Engineer: The target is the ferric uptake regulation protein from Campylobacterales, possibly a single domain of it: MKKDLTISYDDFMVKFKETMKSLGLNNSIQREYVLKILFNSETHLSADALLKEVKKEYSVTMGIATVYRILNLLEELHIVKGILINGNESKVYELDLVSHHDHMVCTKCNKIVEFYDEELERLQENVARENGFTLQSHNMLLYGICKECQ

The starting design is a 74-residue minibinder: SRRRRFRRRRRRQIKAAILQRIKRLKKLLKGRNPEAIELLEDIEEIVEAGRASDEDLMAILWFLGQLLHEVENQ

Predicted structure:
């Protein structure tokens, strides 16, 4: 890939942000804070944990209802992925950075293991096609008992 | 440091996620919206150059998420 730009980076980003504003796609400061915490997190976060991190890092007044509203929107846009744990009683979130990344959850300790299997991906596409669907996305969650909890 | 390696890996992951979405959008918009294709190609150039800030990468990801949602639900 070429390192040299054919366009000015700074000029482009100004124009890009103006275009987003004209389309009503402005960043809210609250959404920006949520995304920054998720971007820098090495672990999955619940909405409560996320709220605590945002308050700690940015010293803002923000309610849990606002966090859920932001997470629901980001999940709808496939920017964030939610994973159900603890017998579907709790939900944790991460950035949706890998489109073919599925999860296993231990029902005893809530450990989350990420996996990818090319053959499983092909089987999912075949099932969709055989039922007359064009597959657009998937999110597979496997629940079981990890080795340490057996 | 471990934090620096984590941030580098995260930036690589976000760049890949952006480029994947651009590829999908170009396919969906082929022959329909040349201005949108041009914008996507400019974004691709900026991201591949490796100079975008974390904030700009997240702004781009937010924009592409919105655009994909619009295009796929039309």

How does it sit?

Analyst: It presents three helices. The first runs along target F39 and L97, the second covers L5, I7 and F12, and the third sets binder M58, W62 and F63 against a largely hydrophobic surface including target F16, L35 and L77. All structures and binding effects here are computed, not measured. Each variant is compared with the reference, the best design so far.

Engineer: What does G65I do in the binder's third helix?

Analyst: The modelled interaction gets much weaker. Glycine only grazes target L77, while isoleucine packs against L77 and I79. However, binder Q13, R21 and R24 lose contacts, though R21 finds another. The branched side chain may crowd the interface and shift the binder.

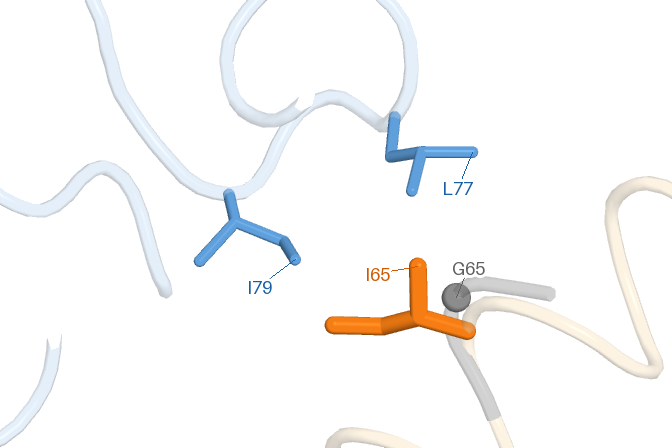
G65I beside target L77 and I79, with the old side chain gray, the new one orange and target residues blue. In every panel, a dashed line is a polar contact in that particular model; a bond that most other predictions lack is treated as absent in the text.

Engineer: And D54L, near the start of that helix?

Analyst: Predicted binding is essentially unchanged. Aspartate and leucine both rest on target F39, so a greasier side chain seems to add little here. The starting design remains the reference.

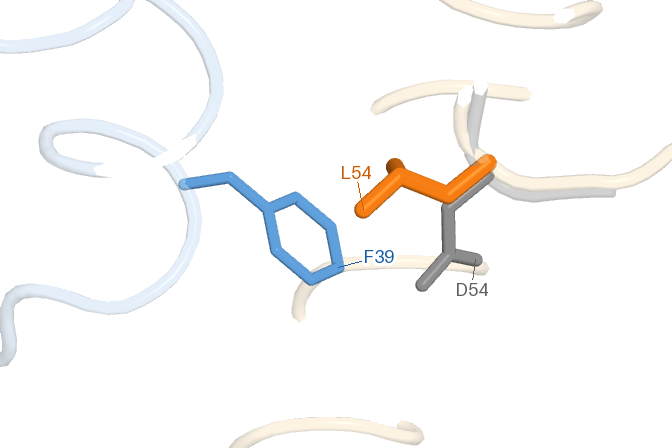
D54L with target F39.

Engineer: What about A52S, in the loop before it?

Analyst: The modelled interaction holds level. Serine packs against target Y9, which alanine only brushes, but the closer contact brings no evident gain.

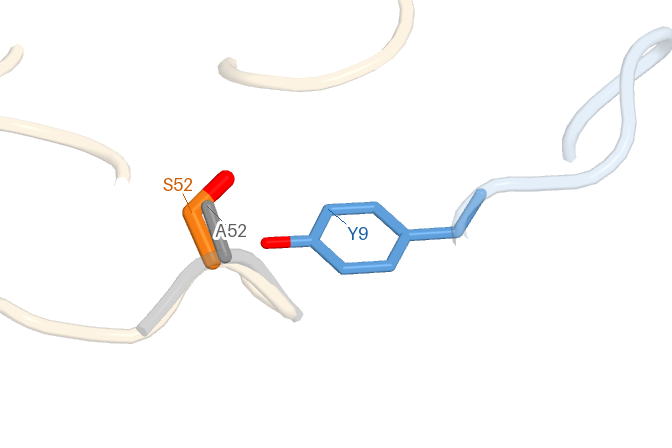
A52S with target Y9.

Engineer: How does Q20R fare in the first helix?

Analyst: It strengthens the modelled interaction. Glutamine hardly reaches target H100, whereas arginine hydrogen-bonds to the backbone of L97 and lies against S99. Binder Q13 also gains contact with target V98. Arginine's length and hydrogen-bond donors probably suit this loop's exposed backbone. This variant becomes the reference.

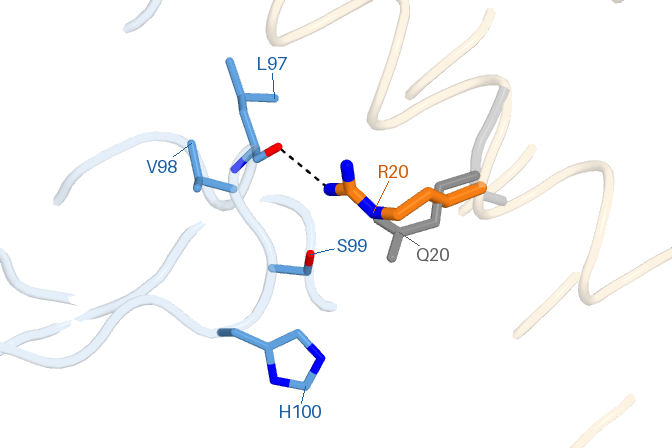
Q20R with the target loop of L97, V98, S99 and H100.

Engineer: With R20 in place, what does A59M do in the third helix?

Analyst: It makes little predicted difference. Methionine packs against target F16, K17 and M20, where alanine barely meets F16 and M20. Meanwhile, binder D56 loses its salt bridge to target K17, which may cancel the benefit.

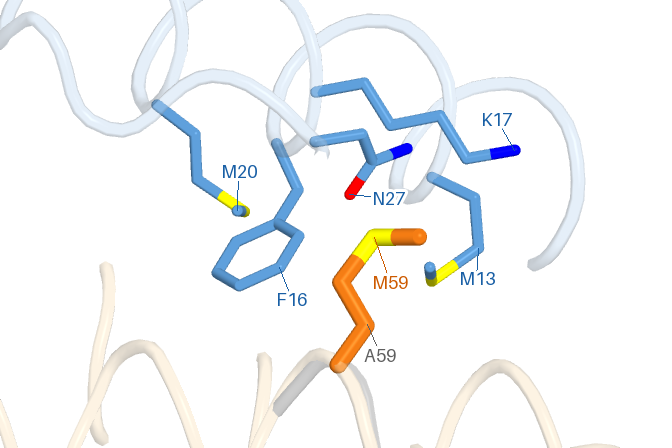
A59M among target M13, F16, K17, M20 and N27.

Engineer: And R7T, early in the first helix?

Analyst: The modelled interaction weakens sharply. Arginine only skims target N40, and threonine only skims E42, so direct contacts don't explain it. Nearby, binder F6 moves from target S41 and E42 to F39, and binder R10 loses its hydrogen bond to the L38 backbone. Threonine is a poorer helix former and may unsettle this stretch.

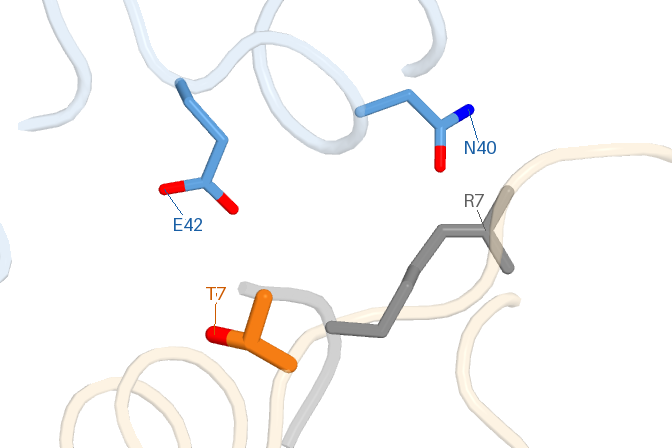
R7T near target N40 and E42.

Engineer: What happens with E55D in the third helix?

Analyst: Modelled strength stays about the same. The shorter aspartate gives up packing against target K36 but keeps the salt bridge to it, and still sits near the like charge of target E32. The electrostatics appear little altered.

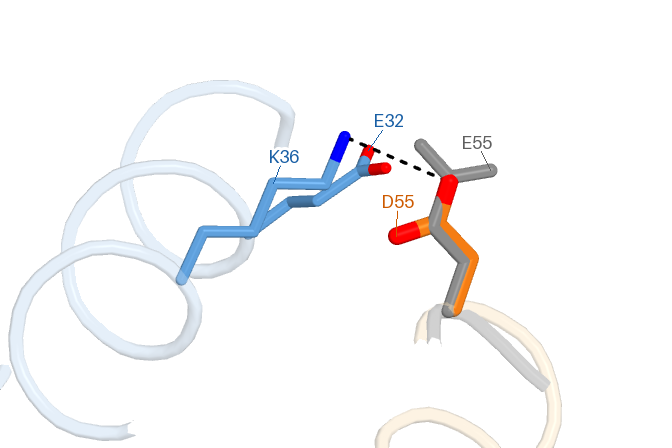
E55D with target E32 and K36.

Engineer: What about E45A in the second helix?

Analyst: The predicted interaction hardly moves. Glutamate packs on target L5 and T6 and hydrogen-bonds to T6, while alanine keeps only the L5 contact. Binder D42 and I46 also let go of target I7. These contacts near the target's N-terminus seem to contribute little.

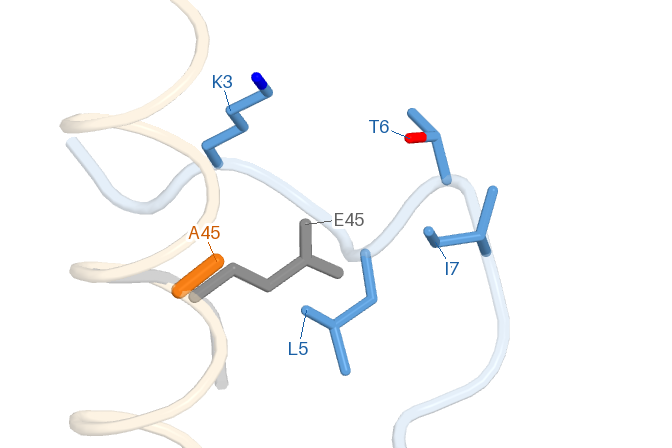
E45A with target K3, L5, T6 and I7.

Engineer: And A17W, midway along the first helix?

Analyst: The modelled interaction gets weaker. Tryptophan keeps alanine's contact with target L97 and adds I79, but binder R21 loses its hydrogen bonds to the backbone of target H78 and D96. The large ring plausibly displaces that arginine.

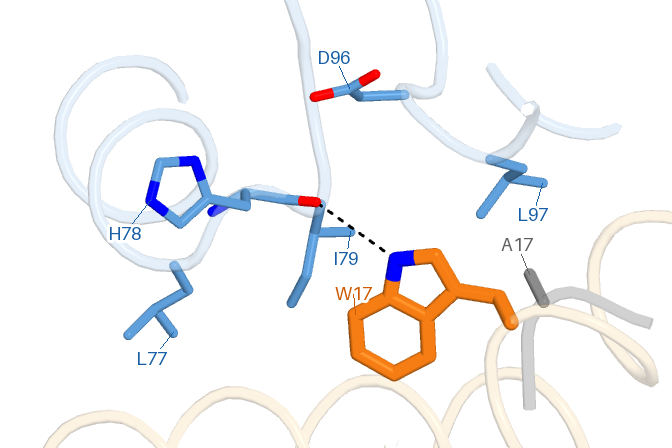
A17W among target L77, H78, I79, D96 and L97.

Engineer: What does the charge reversal R2E do?

Analyst: It leaves predicted binding much as it is. Arginine's salt bridge with target E42 disappears, and glutamate finds no lasting partner. An ion pair at a helix tip is probably too exposed and mobile to matter much.

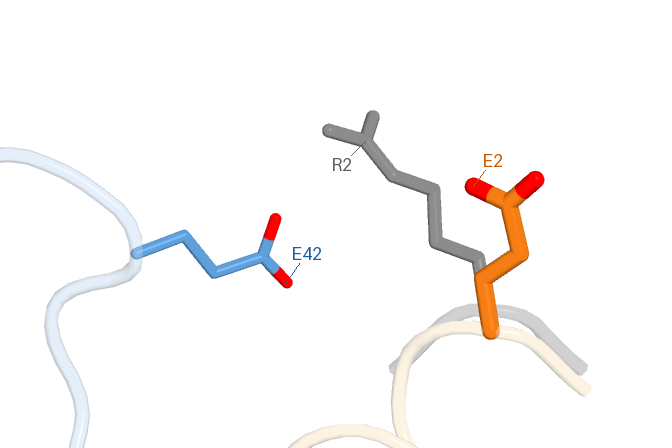
R2E with target E42.

Engineer: How about F63V in the third helix?

Analyst: The modelled interaction becomes far weaker. Phenylalanine spans target F16, M20 and L25, while valine no longer reaches L25. It likely leaves this hydrophobic patch underfilled, and it is also less at home in a helix.

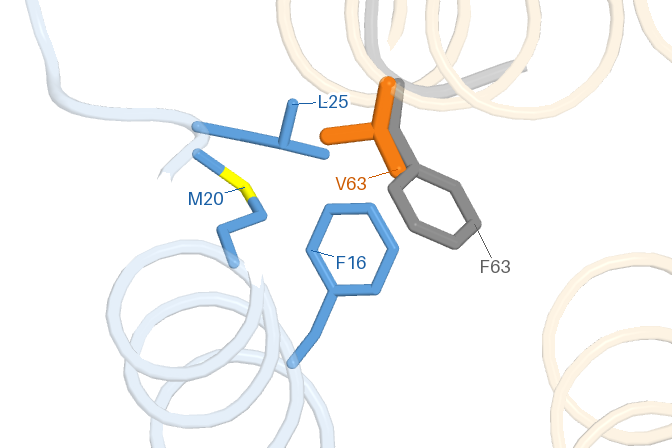
F63V with target F16, M20 and L25.

Engineer: And I14Q in the first helix?

Analyst: That weakens the modelled interaction. Glutamine touches target F39 and L97 just as isoleucine does, but a polar amide is presumably a poor match for them. Binder R10 also loses its hydrogen bond to the target's L38 backbone, and binder S53 its bond to target Y9.

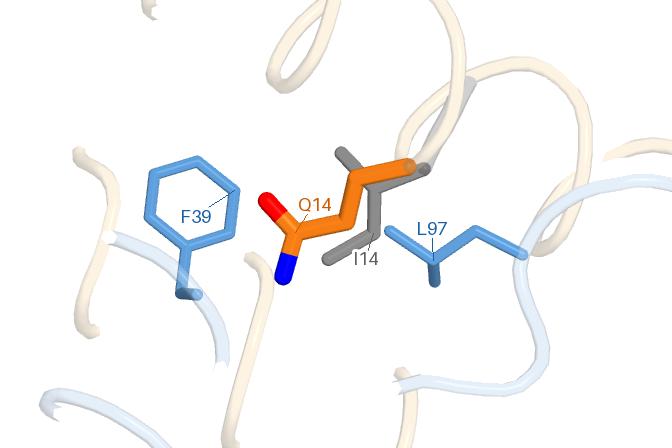
I14Q with target F39 and L97.

Engineer: What comes of M58L in the third helix?

Analyst: The modelled interaction gets stronger. Both residues pack against target L35, K36 and F39, so the contacts alone don't explain the gain. Leucine is less flexible and may fill the site at a lower cost in lost motion. The reference now carries Q20R+M58L.

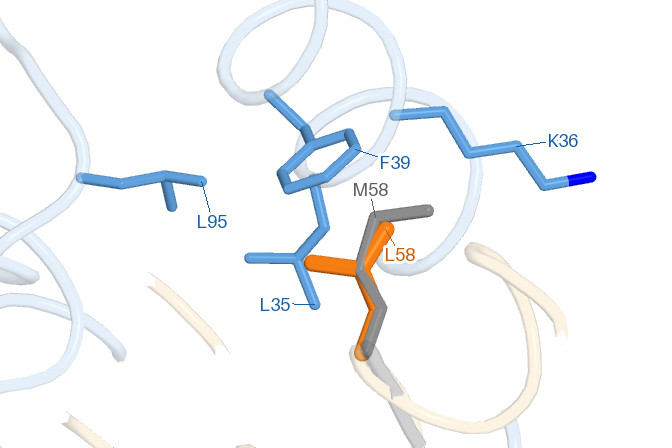
M58L with target L35, K36, F39 and L95.

Engineer: What about L61F, one turn further along?

Analyst: Predicted strength is about level with the reference. Phenylalanine keeps leucine's contact with target I79 and adds L97, while binder W62 gains a hydrogen bond to the target's L25 backbone. There seems to be room for the ring, but no clear benefit.

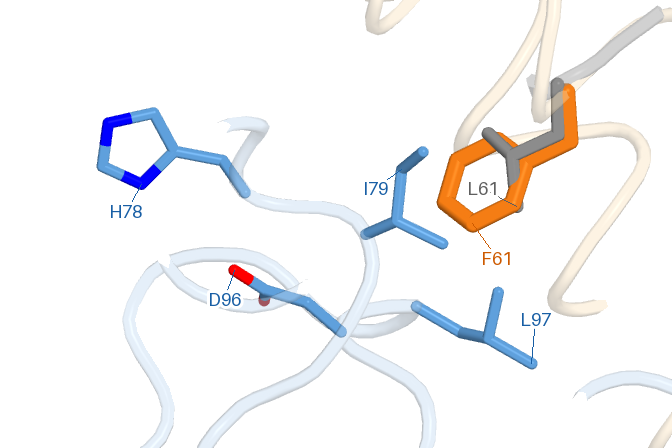
L61F with target H78, I79, D96 and L97.

Engineer: And D42Q in the second helix?

Analyst: There is no real change in the modelled interaction. Both side chains lie against target I7 and F12, suggesting that the negative charge is dispensable.

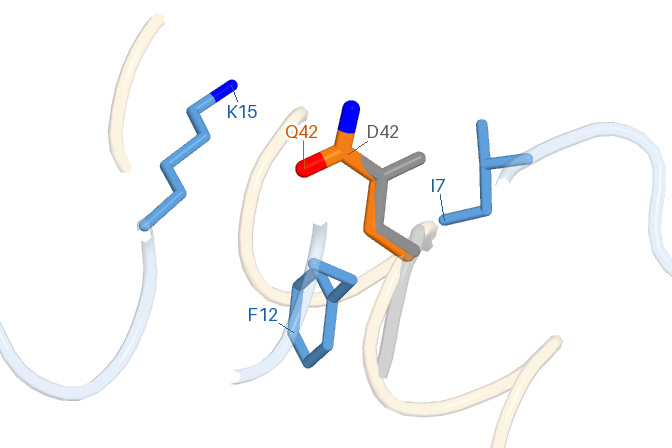
D42Q with target I7, F12 and K15.

Engineer: What does Q13P do in the first helix?

Analyst: It greatly weakens the modelled interaction. Glutamine packs on target L97 and V98, but proline retains only L97, and binder R10 loses its hydrogen bond to the target's F39 backbone. Proline lacks the backbone NH that a helix relies on, so it probably distorts this segment.

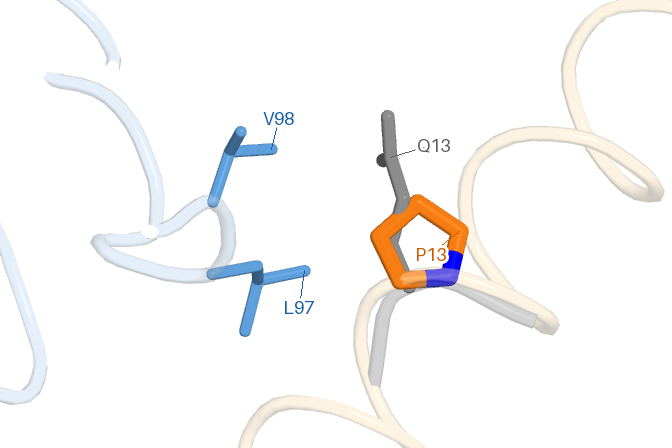
Q13P with target L97 and V98.

Engineer: And I14L, in the same helix?

Analyst: The modelled interaction is about as strong as before. Leucine takes over isoleucine's packing on target F39 and L97. Given the weaker prediction for glutamine, hydrophobic character seems to matter more here than exact branching.

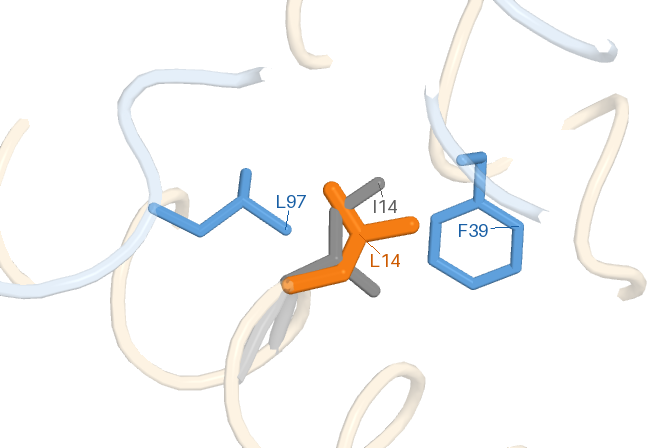
I14L with target F39 and L97.

Engineer: Which design comes out best overall?

Analyst: Q20R+M58L, with a confidently predicted interface and a modelled interaction much stronger than the starting design's. Its sequence is: SRRRRFRRRRRRQIKAAILRRIKRLKKLLKGRNPEAIELLEDIEEIVEAGRASDEDLLAILWFLGQLLHEVENQ

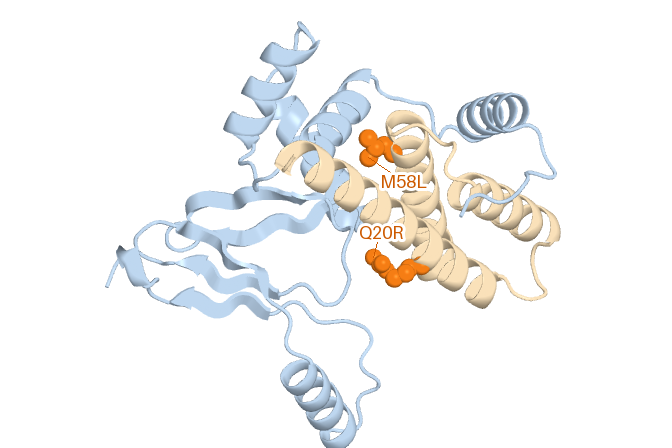
The final complex, with the target pale blue, the binder pale orange and the side chains at Q20R and M58L as orange spheres.

Engineer: So what does this target want from a binder?

Analyst: The predictions favor well-fitted hydrophobic side chains at the core: a large one like phenylalanine at binder 63 for target F16, M20 and L25, leucine at 58 for L35, K36 and F39, and isoleucine or leucine at 14 for F39 and L97. They also favor arginine at 20, reaching the target backbone at L97. Binder W62 packs broadly, and R10 and R21 hydrogen-bond to target backbone, though no substitution tests these directly.

Binder positions 2, 42, 45, 52, 54, 55, 59 and 61 tolerate the changes tried, with no predicted gain. The predictions argue against bulk at 17 and 65, a small side chain at 63, a polar one at 14, and helix-unfriendly residues such as threonine at 7 or proline at 13.